# Mutating a nanobody against a LuxR family regulator

The target is a LuxR family transcriptional regulator from Alphaproteobacteria.

Target sequence, possibly a single domain: MPAASAPFQLTPTQIKVMRGVRSGQLNKQIAFELGIAEATVKAHMTALMRKLNVRNRTQVAIAAQEIALSGF

Starting nanobody, numbered sequentially along the chain: EVQLVESGGRLVRTGGSLRLSCAASGFTNSIRVMGWFRQAPGKEREVVAAIITQIGRKTHASFVKGRFTISRDNAKNTVYLQMNSLKPEDTAVYYCAAGGRFISRDSDDYDYWGQGTQVTVSS

Predicted complex (target, then binder):
């Protein structure tokens, strides 16, 4: 039985975009690194903001940093 | 508001296995971290395992590594704790926790808590 994707789970590509944002890359740089169109990166940014429940790119970067530092 | 309901705690023998479940309901779209804590009588509450819901990254306390595994069914907003090779030292009330911005050992960093489920491991 296939499980439906949870509405807030990031895809592998969205994780890569999020890491680029954390690293301070521009959308054009992220697109180049991933071999996809800049418009596609912008669509992933919109999905990231919704899935992380944040309102802007700066907050995506903050969330990405918090996630990267998680652990015990 | 988020509600967490644990289930699955019971008496098991040493060496046995048990699966705990925690169902989350309510406004769960802001929940980034879910995890399990435990508290034995006379001891402080301690983190057992946690998962970042958006990416599935897991962390387990070193004292349970290899024996316990956290997992999540994102379609059901449910996390599980699979407990194998149980020892009497694992006897505790197990709590589901959710919230916060990152995985933490500090219980104060978690916004929502279940009422707990008792796990007892007999000799």
């Amino acid at each position: 039985m296939p499980a439906a994707s949870a509405p807030f789970q990031l895809t592998p590509t969205q994780i890569k975009v999020m890491r680029g944002v954390r690293s301070g890359q521009l959308n054009k740089q992220i697109a180049f690194e991933l071999g996809i169109a800049e418009a596609t990166v912008k669509a992933h940014m919109t999905a990231l903001m919704r899935k992380l429940n944040v309102r802007n790119r700066t907050q995506v970067a903050i969330a990405a940093q918090e996630i990267a530092l998680s652990g015990f | 508001e988020v509600q967490l309901v644990e289930s699955g705690g019971r008496l098991v023998r040493t060496g046995g296995s048990l699966r705990l479940s925690c169902a989350a309901s309510g406004f769960t779209n802001s929940i980034r971290v879910m995890g399990w804590f435990r508290q034995a009588p006379g001891k402080e509450r301690e983190v057992v395992a946690a998962i970042i819901t958006q990416i599935g990254r897991k962390t387990h306390a070193s004292f349970v590594k290899g024996r316990f595994t956290i997992s999540r069914d994102n379609a059901k907003n449910t996390v599980y704790l699979q407990m194998n090779s149980l020892k009497p030292e694992d006897t505790a009330v197990y709590y589901c926790a959710a919230g916060g911005r990152f995985i933490s050992r500090d219980s104060d960093d978690y916004d929502y808590w279940g009422q707990g489920t008792q796990v007892t491991v007999s000799s």

All structures and binding effects here are model predictions, so experiments might show something different.

## Trial 1

The starting nanobody is the first template, the best design so far. It receives Asn29 to Asp, Gln54 to Ser and Phe102 to Glu, in the binding loops CDR1, CDR2 and CDR3 respectively. It has no reliable placement on the target, so the old residues' contacts are unknown.

The binder bearing these mutations is predicted to underperform the template. Its placement is also uncertain, and we cannot separate the effect of added negative charge from that of losing the old side chains.

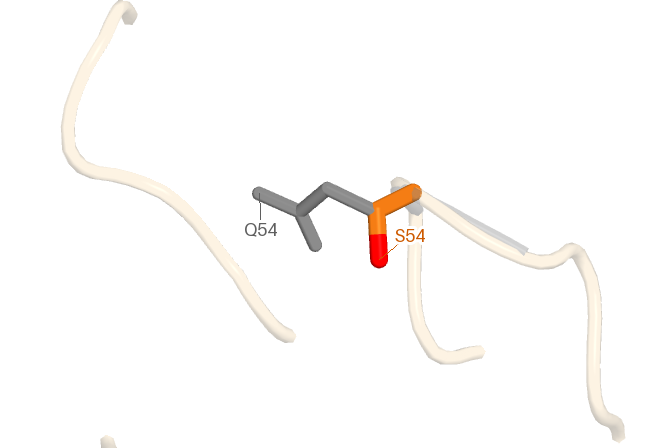
Gln54 to Ser, with the old binder overlaid on the new pose, the old side chain gray and the new orange; target residues, blue in the close-ups, are too distant to draw here. The close-ups each come from a single predicted structure, whose polar contacts are dashed; the discussion ignores those that don't recur across predictions.

## Trial 2

Asn29 to Ser and Arg32 to Asn in CDR1 accompany Ile103 to Ser in CDR3. None of the old residues has a known partner.

The substitutions are predicted to be roughly neutral for affinity, and the template stays. Trading a positive charge and a hydrophobic side chain for small polar groups leaves the binding mode unresolved.

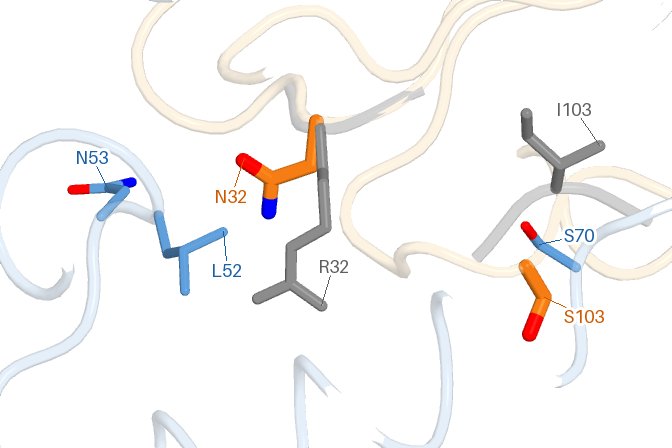
Ile103 to Ser and Arg32 to Asn near target Leu52, Asn53 and Ser70, with the old binder overlaid on the new pose.

## Trial 3

Arg57 to Asp and Thr59 to Ile in CDR2 join Arg105 to Trp in CDR3, again at positions with unknown contacts.

This combination is computed to be unfavorable for binding. It removes positive charge and adds hydrophobic bulk, but no dependable structure shows which change matters.

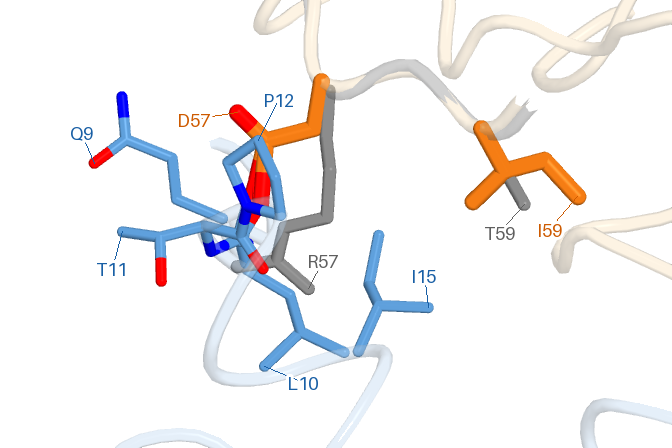
Arg57 to Asp and Thr59 to Ile near target Gln9 through Pro12 and Ile15, with the old binder overlaid on the new pose.

## Trial 4

Arg57 to Thr replaces a long, charged CDR2 side chain, whose partners are undefined, with a short neutral one.

It seems from the prediction that this mutation, placed in the template, is unfavorable to binding. No contacts can be trusted, but the isolated change suggests that arginine's reach or charge is useful here, consistent with trial 3.

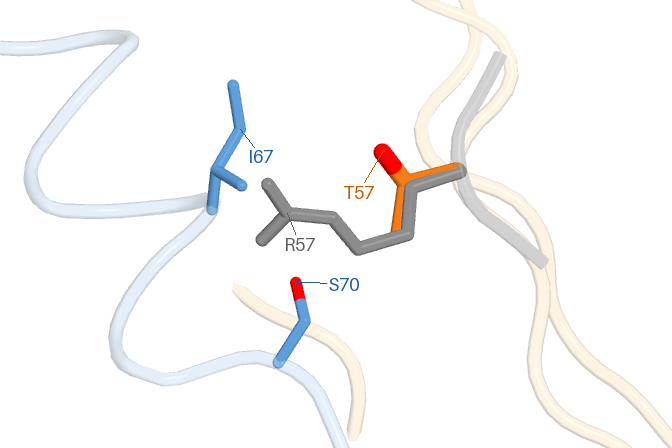
Arg57 to Thr near target Ile67 and Ser70, with the old binder overlaid on the new pose.

## Trial 5

Arg32 to Asn in CDR1 and Ile103 to Ser in CDR3 return as a pair, on the same unplaced template.

The binder bearing them is predicted to perform much like the template and is not kept. Its Asn32 grazes target Lys51 and Leu52, while its Ser103 brushes target Glu66 and Ser70. Such light contacts probably bury too little surface to help.

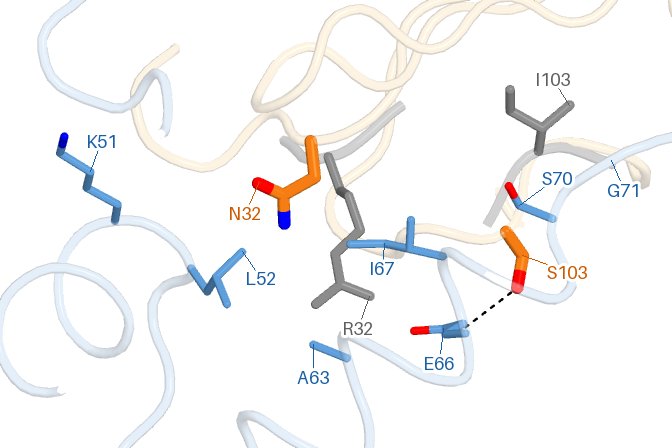
Ile103 to Ser and Arg32 to Asn among target residues including Lys51, Leu52, Glu66 and Ser70.

## Trial 6

Ile55 to Asn makes a CDR2 position polar, while Arg101 to Trp and Ser104 to Asn alter CDR3. The original contacts are unknown.

The substitutions reduce predicted affinity. Losing a hydrophobic group or replacing a flexible cation with a rigid ring could each be costly, but the modelled complex is too uncertain to tell.

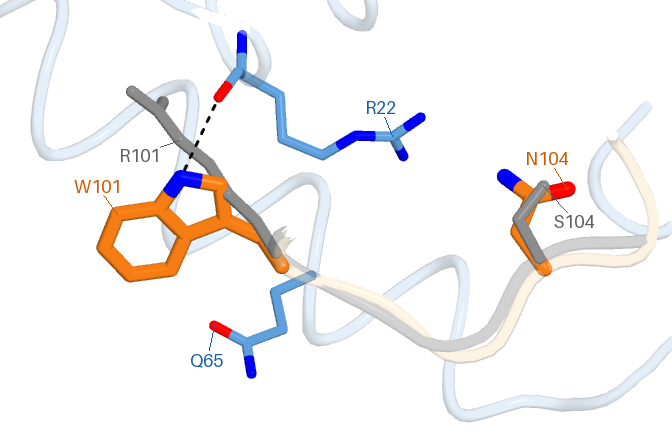
Arg101 to Trp and Ser104 to Asn near target Arg22 and Gln65, with the old binder overlaid on the new pose.

## Trial 7

Thr59 to Trp puts a large aromatic group in place of a small CDR2 residue with no established contacts.

The mutation is modelled as unfavorable for binding, and the placement remains unclear. Isoleucine here also belonged to a losing variant, so this position may tolerate extra hydrophobic bulk poorly.

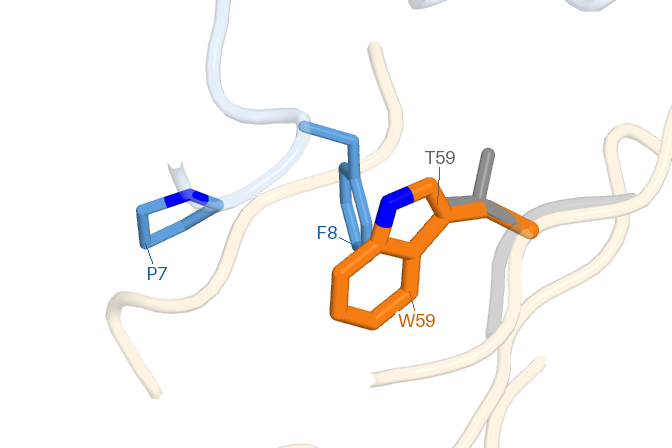
Thr59 to Trp near target Pro7 and Phe8, with the old binder overlaid on the new pose.

## Trial 8

Arg32 to Pro in CDR1 and Arg101 to Thr in CDR3 remove two positive side chains whose partners are unresolved.

In the template, this pair seems unfavorable to predicted binding. No reliable contacts explain the result. Lost charge may matter, as may the restriction proline places on the loop backbone.

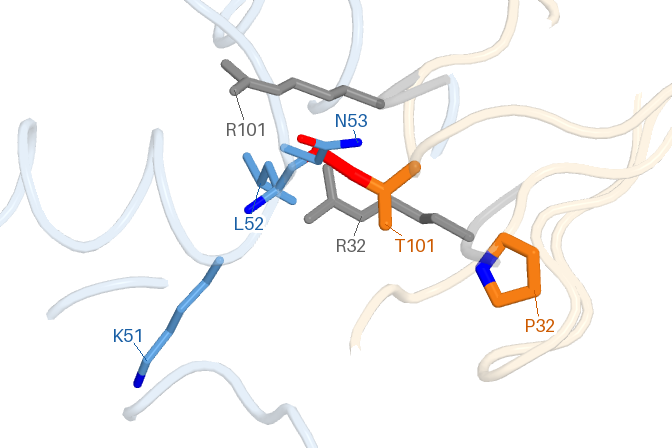
Arg32 to Pro and Arg101 to Thr near target Lys51, Leu52 and Asn53, with the old binder overlaid on the new pose.

## Trial 9

Asn29 to Ser and Arg32 to Asn shorten two CDR1 side chains, neither with an assigned contact.

The binder bearing both is predicted to underperform the template and has no settled orientation. Trial 2 also included Ile103 to Ser and came out about even, so that mutation may compensate in this background, for reasons the structures do not reveal.

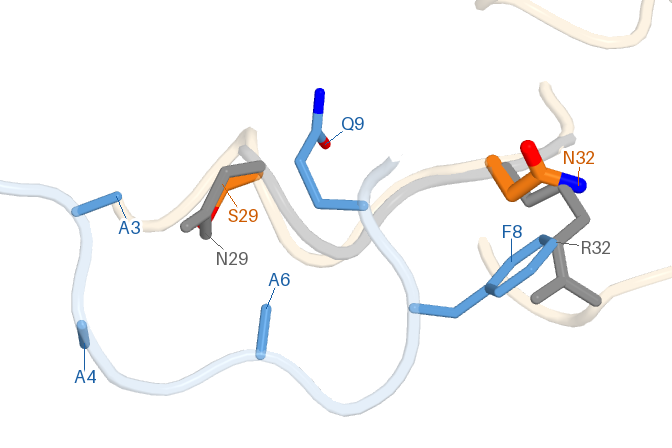
Arg32 to Asn and Asn29 to Ser near target Ala6, Phe8 and Gln9, with the old binder overlaid on the new pose.

## Trial 10

Thr53 to Ile in CDR2 keeps a branched side chain but exchanges its hydroxyl for more hydrocarbon. What the threonine touches is unknown.

The substitution enhances predicted affinity, and this variant becomes the template. The binder now has a defined placement, with its Ile53 resting against target Phe8. A nonpolar side chain probably suits that aromatic ring better than a hydroxyl, which is costly to bury without a hydrogen-bond partner.

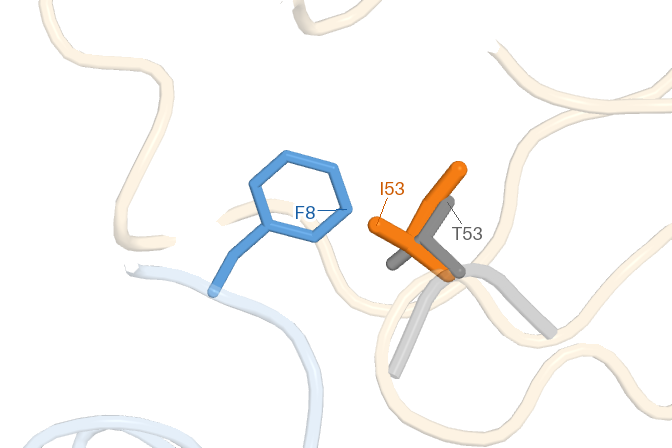
Thr53 to Ile beside target Phe8.

## Trial 11

The mutations are Ile53 to Trp and Gln54 to Glu in CDR2, plus Ile103 to Trp in CDR3. In the template, Ile53 contacts target Phe8. Gln54 forms a backbone-to-backbone hydrogen bond with target Leu10, hydrogen-bonds to the backbone of target Lys51 and leans on target Leu52. Ile103 lies along target Ser70, Gly71 and Phe72, its backbone hydrogen-bonded to that serine.

This combination is predicted to be strongly unfavorable for binding, and the defined placement is lost. Tryptophan may be too large for either site, and glutamate cannot donate a hydrogen bond to a backbone carbonyl as glutamine can. Any of these could contribute.

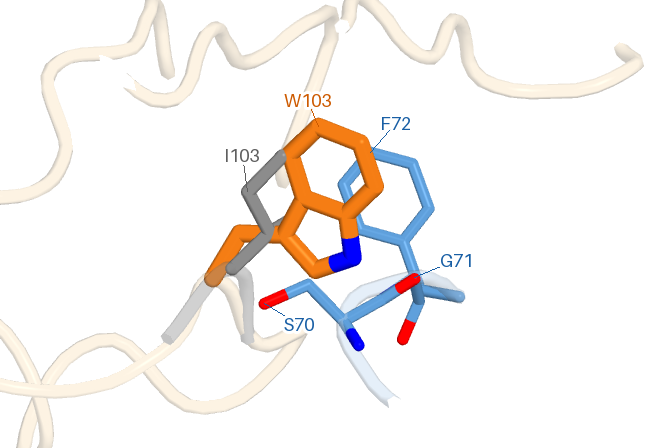
Ile103 to Trp beside target Ser70, Gly71 and Phe72, with the variant overlaid on the template's pose.

## Trial 12

Each loop changes: Ser30 to Arg in CDR1, Ile53 to Tyr in CDR2 and Arg101 to Lys in CDR3. Ser30 just reaches target Asn53, Ile53 sits against target Phe8, and Arg101 lies against target Glu66, forming a salt bridge.

It seems that these mutations, placed in the template, are unfavorable to modelled binding. Tyr53 contacts target Gln9 instead of Phe8, Lys101 touches target Glu66 without the salt bridge, and Arg30 still only grazes target Asn53.

Elsewhere, binder Arg57 gains a hydrogen bond to the backbone of target Ser70, and the backbones of binder Asp73 and Asn74 bond to target Gln9. However, Asn74 loses its side-chain bond to that glutamine, while binder Gln54 and Thr59 lose their packing against target Leu52 and Gly71 respectively. The new hydrogen bonds apparently fail to offset the losses.

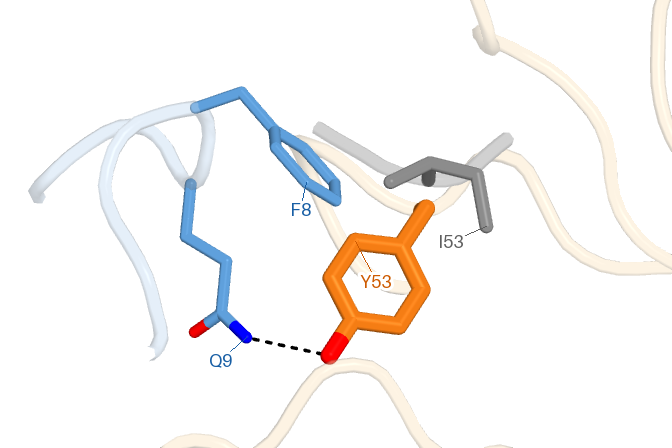
Ile53 to Tyr beside target Phe8 and Gln9.

## Trial 13

Lys58 to Ala in CDR2 accompanies Phe102 to Gln and Asp106 to Arg in CDR3. Phe102 skims target Glu66 and Ser70, while the other two make no lasting contact.

The binder bearing these mutations is predicted to outperform the template and replaces it. Gln102 settles against target Ser70, whereas Ala58 and Arg106 still lack steady partners. Glutamine plausibly suits this polar patch better than phenylalanine, although the accompanying charge changes could also account for the gain.

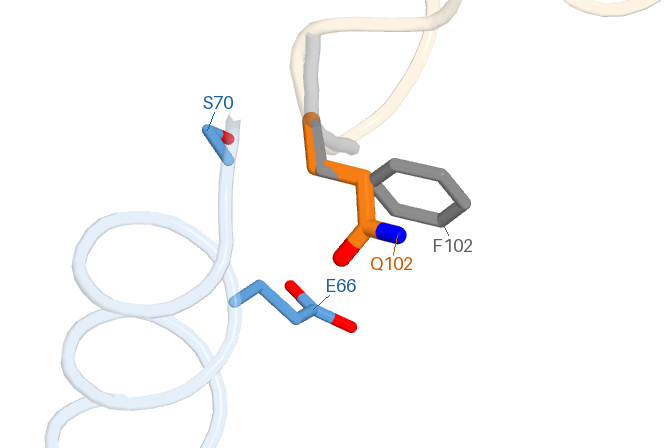
Phe102 to Gln beside target Glu66 and Ser70.

## Trial 14

Gly100 to Arg and Asp111 to Asn change two CDR3 residues that have no persistent target contact.

The substitutions enhance computed affinity, and both enter the template. Neither new residue steadily touches the target. Binder Ile103 gains a backbone-to-backbone hydrogen bond with target Gly71, while binder Ile55 loses its packing against target Ile67. The benefit may therefore be indirect, through a reshaped loop or a more positive charge.

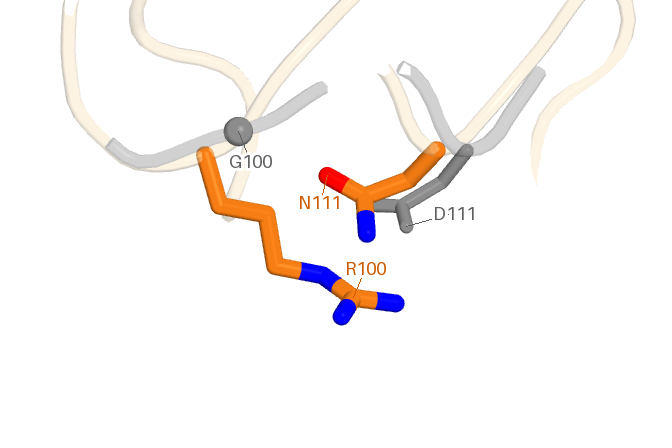
Gly100 to Arg and Asp111 to Asn, with no target residue near enough to draw.

## Trial 15

Gln54 to Asp in CDR2 joins Ile103 to Leu and Arg105 to Tyr in CDR3. Gln54 rests on target Leu10 and hydrogen-bonds with the backbones of target Leu10 and Lys51. Ile103 holds the target's Ser70 to Phe72 segment through packing and backbone hydrogen bonds, and Arg105 lies against target Phe72.

This set is predicted to be strongly unfavorable for binding, and the binder can no longer be placed reliably. Aspartate lacks glutamine's reach and donor group, leucine branches differently from isoleucine, and tyrosine removes a cation from beside an aromatic ring. Each is a possible cause, but none is isolated.

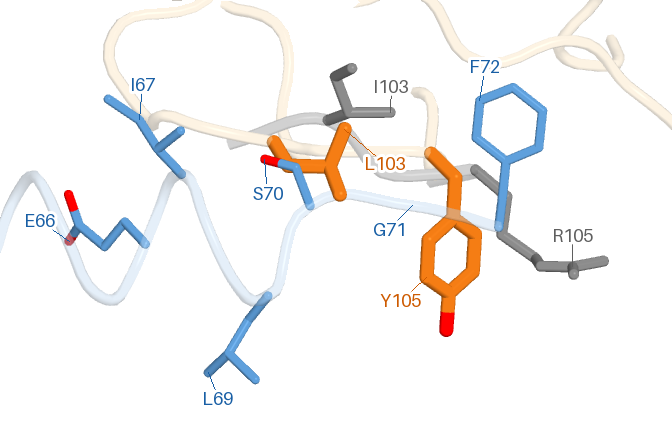
Ile103 to Leu and Arg105 to Tyr near target Glu66, Ile67 and Leu69 through Phe72, with the variant overlaid on the template's pose.

## Trial 16

Asn29 to Ser is now made alone. This CDR1 asparagine only brushes target Asn53.

Placed in the current template, the mutation seems strongly unfavorable to predicted binding. Ser29 lightly touches target Phe8 and Asn53, and binder Asn74 gains packing against target Gln9. These contacts do not explain so large a drop. The same mutation made little apparent difference between trials 2 and 5, so its effect probably depends on the surrounding sequence.

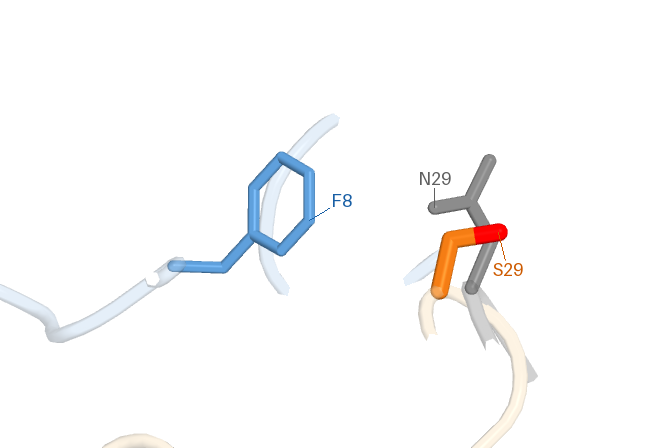
Asn29 to Ser near target Phe8.

## The final design

The best design comes from trial 14 and is predicted to bind far better than the start, with moderate confidence in its modelled interface. It carries Thr53 to Ile, Lys58 to Ala, Gly100 to Arg, Phe102 to Gln, Asp106 to Arg and Asp111 to Asn.

Final sequence: EVQLVESGGRLVRTGGSLRLSCAASGFTNSIRVMGWFRQAPGKEREVVAAIIIQIGRATHASFVKGRFTISRDNAKNTVYLQMNSLKPEDTAVYYCAAGRRQISRRSDDYNYWGQGTQVTVSS

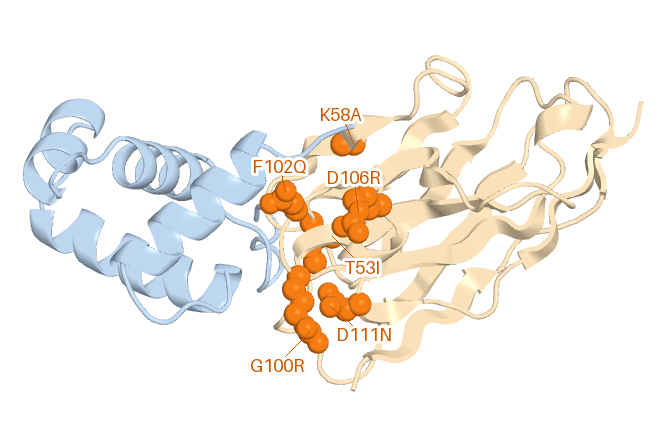
The final complex, with the target pale blue, the binder pale orange and side chains that differ from the start as orange spheres.

## What this target wants from a binder

In CDR2, the predictions favor medium-sized hydrophobic side chains. Ile53 against target Phe8 has the most direct support, while Ile52 meets target Ile67 and Ile55 meets target Leu10 and Ile15. They also favor long hydrogen-bond donors, with Gln54 and Arg57 reaching the target backbone at Lys51 and Ile67 respectively. Binder framework residues Arg72 and Asn74 engage target Gln9.

Around target Glu66, the favored side chains are positive or polar: binder Arg32 supplies the final salt bridge, with Arg101 and Gln102 packed alongside. Binder Ile103 holds the target's Ser70 to Phe72 segment, and binder Val47, Thr59 and Arg105 surround that phenylalanine. A more positive CDR3 also accompanies better predicted binding, though only in grouped mutations.

The predictions argue against threonine at binder position 57, tryptophan at 59 and, in the final background, serine at 29. More tentatively, since these changes came with others, they disfavor large aromatics at 53 and 103 and acidic side chains at 54.